# Nanobody design against an Actinomycetes heme-binding protein

The target is a heme-binding protein from Actinomycetes.

Target sequence: MTEPSLETARTVAEAALAHARHLGINVSVCVVNSRGHELVTLRADGANWFTPGVARDKARTAAALRRDSGALDGMKGSYPELFRLIGEQLPFEPTTLPGGVVHEGETAWAVGVSGATPEQDVACARAGLSAV

Starting nanobody, numbered sequentially along the chain: QVQLQESGGGLVQPGGSLRLSCAASGRNVSTADMSWFRQAPGKEREFVAVALGGVPMTFYADSVQGRFTVSRDDAKNTVYLQMNSLKPEDTAVYYCAILVYLPGNGTELYWGQGTQVTVSS

Modelled complex:
Amino acid sequence: MTEPSLETARTVAEAALAHARHLGINVSVCVVNSRGHELVTLRADGANWFTPGVARDKARTAAALRRDSGALDGMKGSYPELFRLIGEQLPFEPTTLPGGVVHEGETAWAVGVSGATPEQDVACARAGLSAV
Amino acid sequence: QVQLQESGGGLVQPGGSLRLSCAASGRNVSTADMSWFRQAPGKEREFVAVALGGVPMTFYADSVQGRFTVSRDDAKNTVYLQMNSLKPEDTAVYYCAILVYLPGNGTELYWGQGTQVTVSS
């Protein structure tokens, strides 16, 4: 039951950016541990200035709730009051945007990607996690 | 295709207690969010409580905070609502609701048929 090392987080982030280059897109990537601590944040040249923060919010949402960030869209639609209550308890505002993906294992740490379409953001996040 | 069966409703005096149960069958629901809603006569259905799947987090409507406790037993696919210090305002049909998460960020919402709770002197 081990949190990812910085080395692991860098490998994940660099693999996510490599996949973005393969797709011809510019994204930011953030890796957090299971407690939401930022381990690494990278912004590719050409990614919009706000995308590192959005990637972080996606990663922190996924780690805190132990589900991919895009899954919260159904929760918000079905239980808008619950979504609000969760936001009040967390030390940050959770997002419903796809691109935050949980590492499936003993420790639920996460990666977030922002800068492209929702599907591309998720693909980059999954490519990053597949490198470890 | 999840079936939900609520039980535990009934008639109770103000200040009394009841425990509701909702058993899910049809698939494993250990990662689903398991919640309770209620609908009083002439009112909209309202959120009461939820136990999130996969994390030890619970949330309550303000009106029941401190009096109701939601819990879950994932081995039995069951969610419970312990209702203490009941008030006439708690009179309603109580519904179990389970939000199941699907691959690709989809969701499916399942509702039980409801169980009546009546708080009356």
């Amino acid at each position: 039951m081990t949190e990812p090392s910085l080395e692991t987080a860098r490998t994940v982030a660099e693999a996510a950016l490599a996949h973005a280059r393969h797709l011809g897109i510019n994204v930011s990537v953030c890796v957090v541990n299971s407690r939401g601590h930022e381990l690494v944040t990278l912004r590719a040249d050409g990614a919009n200035w706000f995308t590192p923060g959005v990637a972080r919010d996606k990663a922190r949402t996924a780690a805190a709730l132990r589900r991919d960030s895009g899954a919260l869209d159904g929760m918000k639609g079905s239980y808008p009051e619950l979504f609000r209550l969760i936001g009040e308890q967390l030390p940050f505002e959770p997002t419903t945007l796809p691109g935050g993906v949980v590492h499936e294992g003993e420790t639920a740490w996460a990666v977030g990607v922002s800068g492209a379409t929702p599907e591309q953001d998720v693909a980059c996040a999954r490519a990053g996690l597949s490198a470890v | 295709q999840v079936q939900l069966q609520e039980s535990g409703g009934g008639l109770v005096q103000p200040g009394g207690s009841l425990r509701l149960s909702c058993a899910a069958s049809g698939r494993n629901v250990s990662t689903a969010d398991m919640s309770w809603f209620r609908q009083a006569p002439g009112k909209e259905r309202e959120f009461v409580a939820v136990a999130l799947g996969g994390v030890p987090m619970t949330f309550y409507a303000d009106s029941v905070q401190g009096r109701f406790t939601v819990s879950r037993d994932d081995a039995k696919n069951t969610v419970y609502l312990q209702m203490n210090s009941l008030k006439p305002e708690d009179t309603a049909v109580y519904y179990c609701a389970i939000l199941v998460y699907l691959p690709g960020n989809g969701t499916e919402l399942y509702w039980g048929q409801g169980t009546q709770v009546t708080v009356s002197s």

All structures and outcomes here are computed, not measured, and come from scoring the interfaces of predicted complexes.

## Around the target's Y79 and L82

Q: What happens when the nanobody receives S35D in CDR1 and F59W in CDR2?

A: The mutant is far inferior by the score to its parent, the starting design. D35 keeps the hydrogen bond to target Y79 and also presses against it. W59 retains the contacts with target L82, L85, I86 and Q89 and adds a hydrogen bond to Q89, while binder L52 leaves target I86. Burying an acid may be costly, but neither substitution is tested alone. The parent stays.

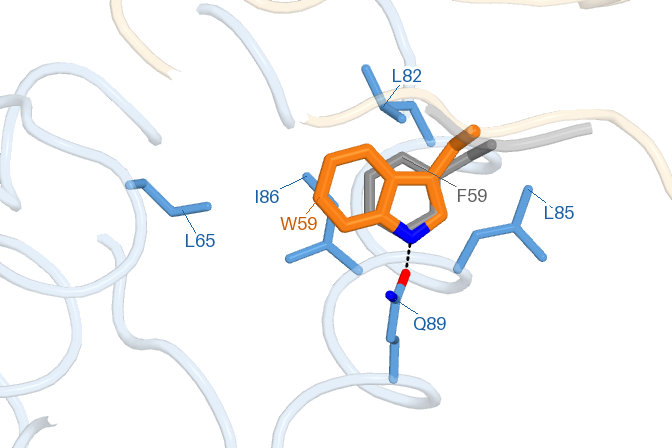
F59W beside target L65, L82, L85, I86 and Q89, with the old side chain gray, the new one orange and target residues blue. Only one of the repeated predictions is pictured each time, with dashes for its possible hydrogen bonds; the description keeps to bonds found in a majority of the models.

Q: How does D33M, in CDR1, compare?

A: It performs about the same in silico and is not kept. The salt bridge to target R67 disappears, but methionine lies against target M75 and Y79, and binder F47 also reaches Y79. The added nonpolar contact plausibly offsets the lost charge pair.

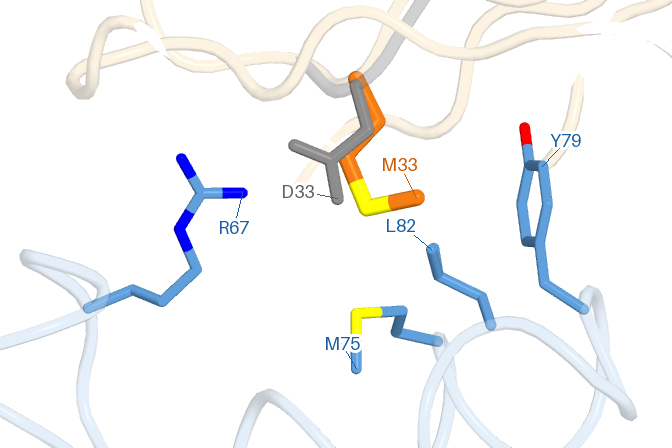
D33M with target R67, M75, Y79 and L82.

Q: What does V50R do in CDR2?

A: It is predicted to diminish binding sharply and is dropped. Valine rests against target L82, whereas the arginine mutant has no reliably modelled arrangement. A long, charged side chain probably fits this greasy spot badly, though there are no contacts to confirm that.

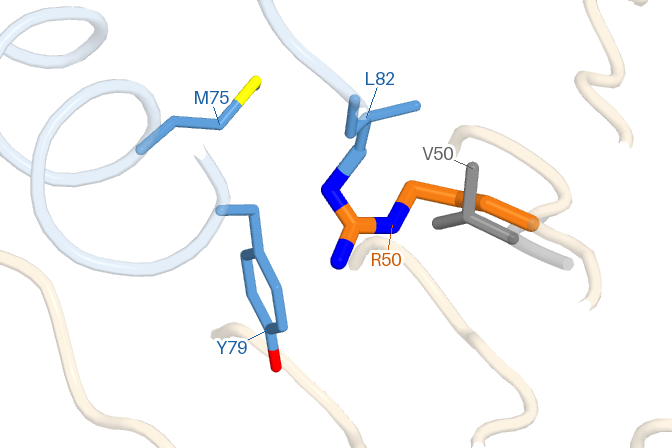
V50R with target M75, Y79 and L82.

Q: How does I98Y, in CDR3, fare?

A: It underperforms in silico, so the parent remains. Neither residue touches the target consistently, yet binder Y101 stops lying against target R67, and binder L52 loses target I86. The effect may be indirect, perhaps through the shape of CDR3.

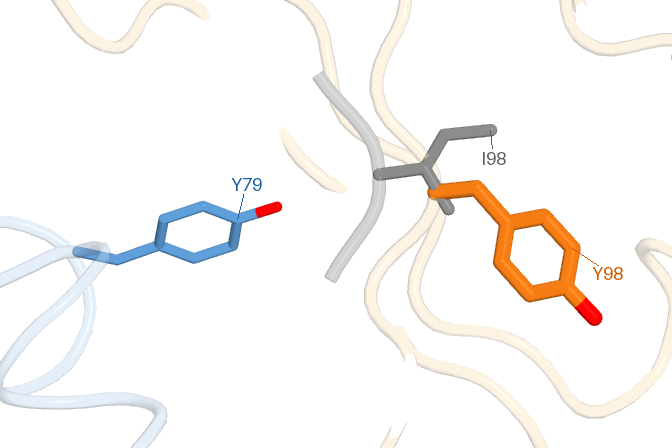
I98Y with target Y79.

Q: What follows from S35G, in CDR1?

A: This mutant is superior by the score and becomes the parent. Serine's hydrogen bond to target Y79 goes, and glycine hardly meets the ring, but a backbone hydrogen bond now links binder A97 with Y79. Removing the side chain may give the tyrosine room to settle, which also fits the poor showing of the mutant containing D35. Binder L52 again loses target I86, so that contact does not track the outcome.

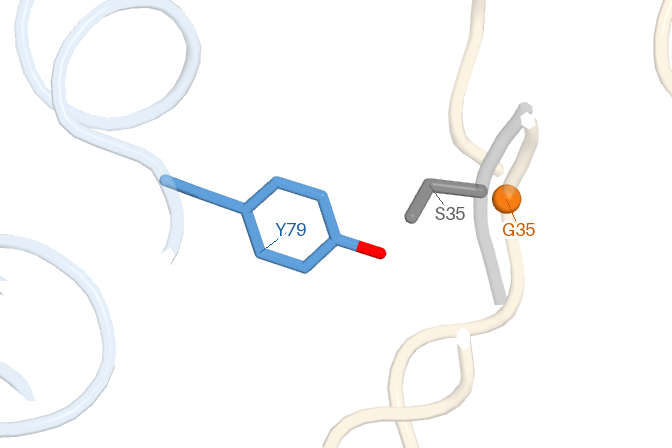
S35G with target Y79.

## The CDR loops and the target's R66–R67 loop and helices

Q: What is the effect of D33W in CDR1 together with G53E in CDR2?

A: The pair falls far below the parent in silico and is discarded. W33 trades the salt bridge to target R67 for contact with target L65, R67, L72 and I86. E53 forms a salt bridge to target R66 in place of glycine's backbone hydrogen bond to R67. The nanobody shifts, and binder L52 and V55 lose target L82 and L65, respectively. The new contacts may come at the expense of the overall fit, but the responsible substitution cannot be singled out.

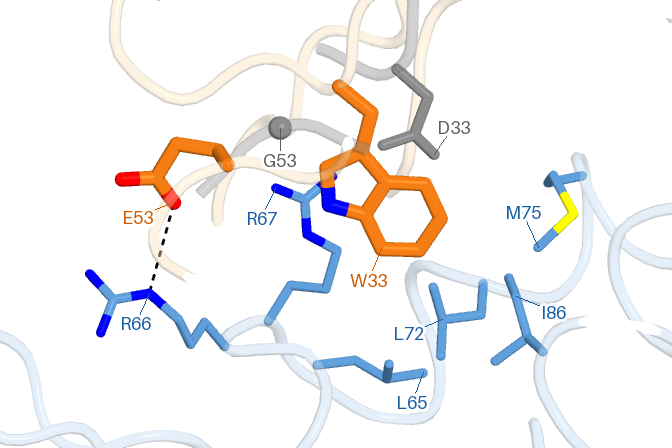
D33W and G53E with target L65, R66, R67, L72, M75 and I86.

Q: What about N105Y and L109I, both in CDR3?

A: Predicted binding drops steeply, and neither is retained. N105 sits against target G70 and A71, while Y105 finds no lasting contact. I109 presses on target Y79, which leucine only grazes in this parent, but the A97 hydrogen bond to Y79 disappears. A bulky ring may suit the close approach to G70 and A71 poorly, although the two effects are not separated.

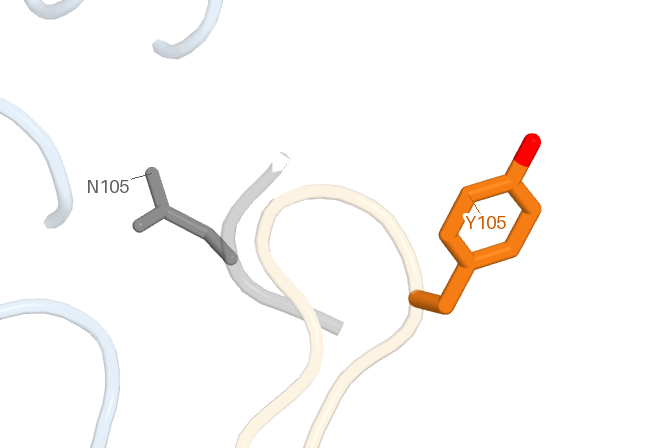
N105Y, with the old binder overlaid on the new pose and no target residue near enough to draw.

Q: How does F59S, in CDR2, perform?

A: It is inferior by the score, and the parent stands. Phenylalanine covers target L82, L85, I86 and Q89, whereas serine only brushes L85 and Q89. Binder T58 gains a backbone hydrogen bond to target Q89 and binder L52 regains target I86, but these apparently cannot replace a ring spread over a largely hydrophobic helix face.

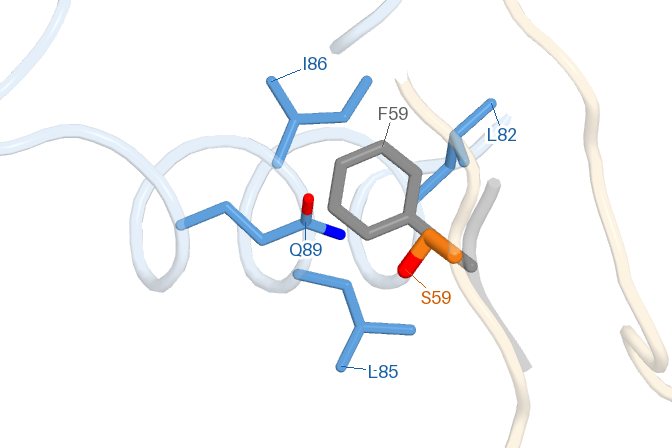
F59S with target L82, L85, I86 and Q89.

Q: What does G53W do in CDR2?

A: It is predicted to boost binding and joins S35G in the parent. The backbone hydrogen bond to target R67 survives, and the indole now lies against target R66. Arginine's long chain and flat charged end are good partners for an aromatic ring, which may explain the gain. Binder D33, F37 and L52 also pick up target L82, E81 and I86, respectively, although the A97 hydrogen bond is lost.

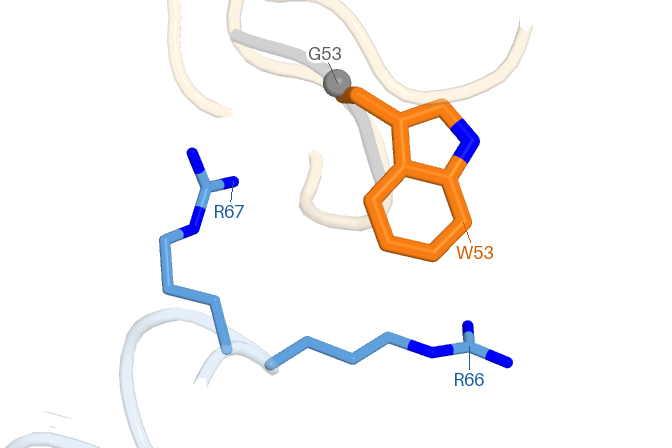
G53W with target R66 and R67.

## The target's S78–Y79 and L65–R67 patches

Q: What happens with L109V, in CDR3?

A: The mutant underperforms its parent in silico and is set aside. In this parent, leucine lies against target S78 and Y79. The shorter valine only skims S78, suggesting that it lacks the reach for Y79. The D33 and F37 contacts gained with G53W also vanish.

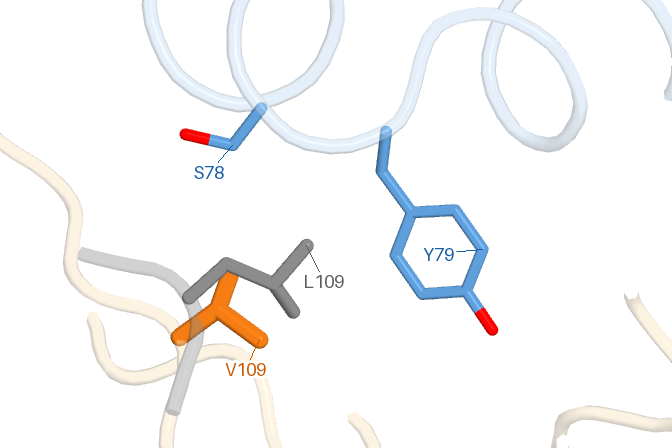
L109V with target S78 and Y79.

Q: How does V55D, in CDR2, compare?

A: It is much inferior by the score and is not adopted. Valine nestles against target L65, while aspartate loses L65 and makes only glancing contact with target R66. Binder M57 loses L65 as well. This spot seems to need a nonpolar partner, and the nearby arginine offers the acid no salt bridge in the model.

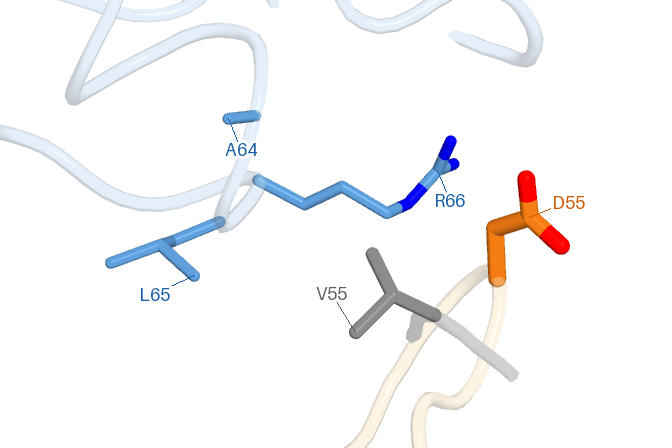
V55D with target A64, L65 and R66.

Q: What is the result of L109Q, in CDR3?

A: Predicted binding is essentially unchanged, so leucine stays. Glutamine gives up target S78 but still lies against target Y79. The same D33 and F37 contacts vanish as with valine, which suggests that reaching Y79 matters more than those contacts or a strictly nonpolar side chain. Isoleucine also reaches Y79, but its result is entangled with N105Y.

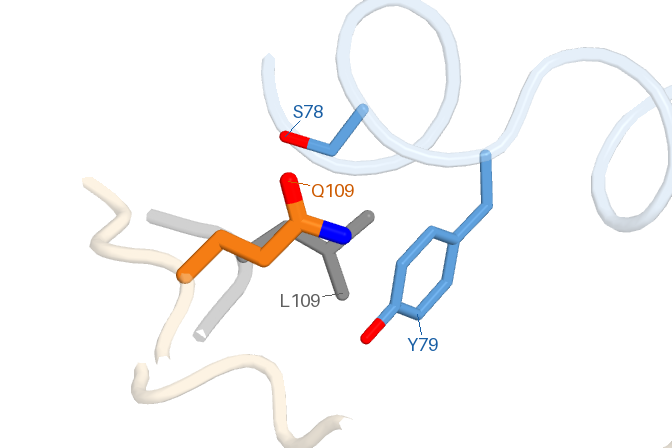
L109Q with target S78 and Y79.

Q: What does D33N do in CDR1?

A: It underperforms by a wide margin in silico and is rejected. Aspartate pairs with target R67 and touches target L82, whereas neutral asparagine merely grazes target R67 and M75. Binder W53 also loses its backbone hydrogen bond to R67. Methionine, on an earlier parent, tolerates losing the salt bridge, so the likely problem is giving it up without good nonpolar contact in return.

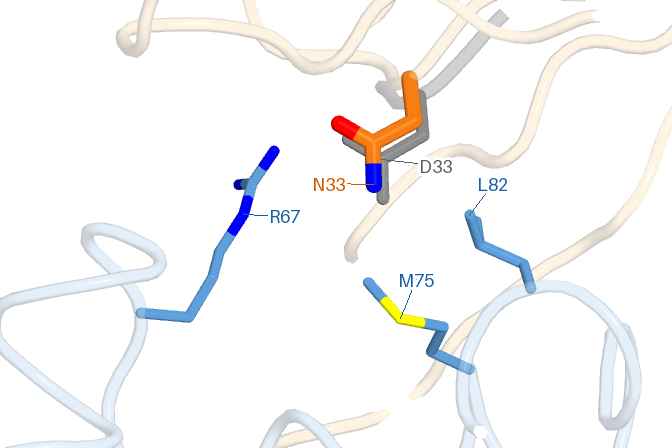
D33N with target R67, M75 and L82.

## The target's helical surface from A71 to Q89

Q: What comes of L52M in CDR2 combined with T107V in CDR3?

A: The mutant outperforms the parent in silico, and both substitutions are carried forward. M52 keeps leucine's contacts with target L82 and I86. T107 hydrogen-bonds to target S78 and the backbone of target G74; V107 gives up both bonds, stays against G74 and adds target A71. Binder V50 loses target L82, and binder M57 loses target Q89. Flexible methionine may fit more snugly, or valine may suit the small helix residues, but neither can be credited alone.

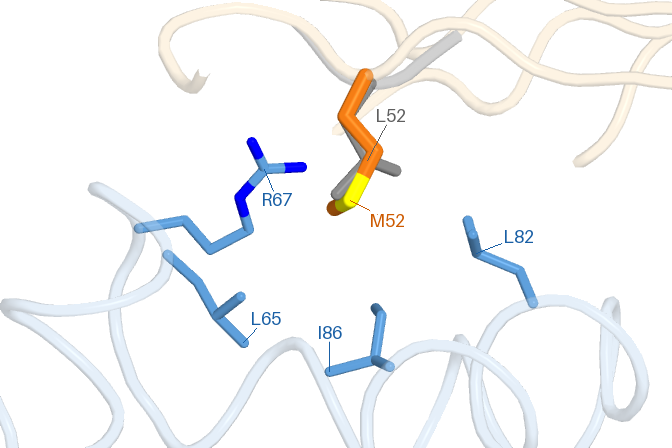
L52M with target L65, R67, L82 and I86.

Q: How do G54A and F59L, both in CDR2, fare together?

A: They are predicted to diminish binding greatly, and the parent is kept. A54 contacts target L65 and R66, where glycine only brushes R66. L59 holds target L85, I86 and Q89 but loses L82, and binder F47 leaves target Y79. Reduced coverage of the helix would agree with F59S, though alanine could also strain a loop that favors glycine.

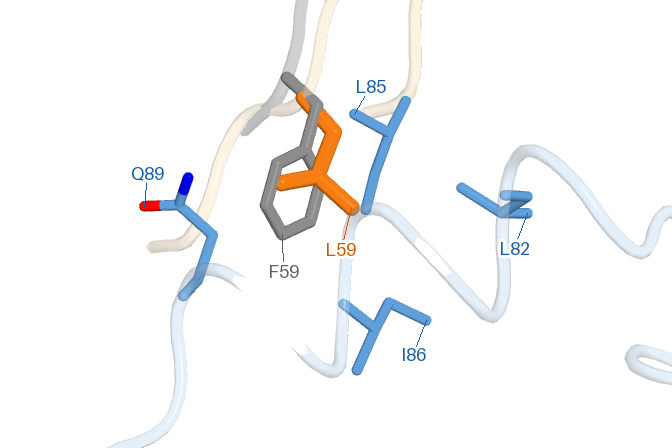
F59L with target L82, L85, I86 and Q89.

## The resulting complex

The best design carries S35G, L52M, G53W and T107V. It is far superior to the start by the score, and its interface is predicted with confidence.

Its sequence: QVQLQESGGGLVQPGGSLRLSCAASGRNVSTADMGWFRQAPGKEREFVAVAMWGVPMTFYADSVQGRFTVSRDDAKNTVYLQMNSLKPEDTAVYYCAILVYLPGNGVELYWGQGTQVTVSS

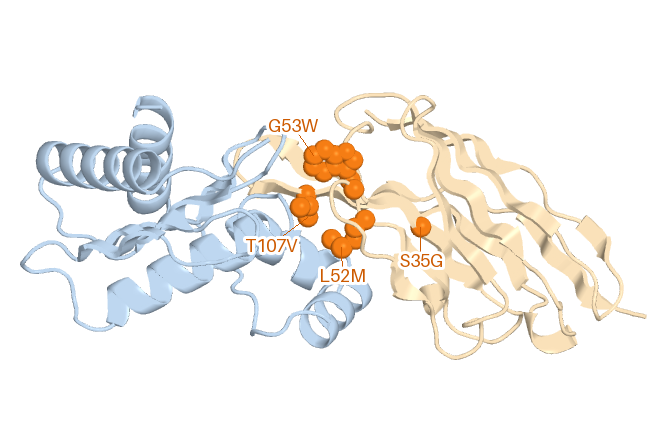
The whole final complex, with the target pale blue, the binder pale orange and side chains that differ from the start as orange spheres.

## What this target wants from a binder

The predictions favor nonpolar coverage of target L82, L85 and I86, supplied by binder F59, M52 and F47, and of target L65, supplied by V55 and M57. Around target Y79, they favor binder F37, F47, V50 and L99, room at position 35, and a side chain at 109 with the reach of leucine or glutamine.

At the target's arginines, they favor tryptophan at binder position 53 against R66, with its backbone bonded to R67. Binder Y101 also hydrogen-bonds to R67, and D33 supplies the salt bridge, although methionine does about as well on the starting design. Compact binder N105 and V107 cover target G70, A71 and G74, but neither is tested alone.

The predictions disfavor arginine at binder position 50, aspartate at 55, asparagine at 33, serine at 59, tyrosine at 98 and valine at 109. They also give no reason to pursue polar contacts for their own sake, since mutants that add a hydrogen bond or salt bridge can score far worse, while two that give up hydrogen bonds score better.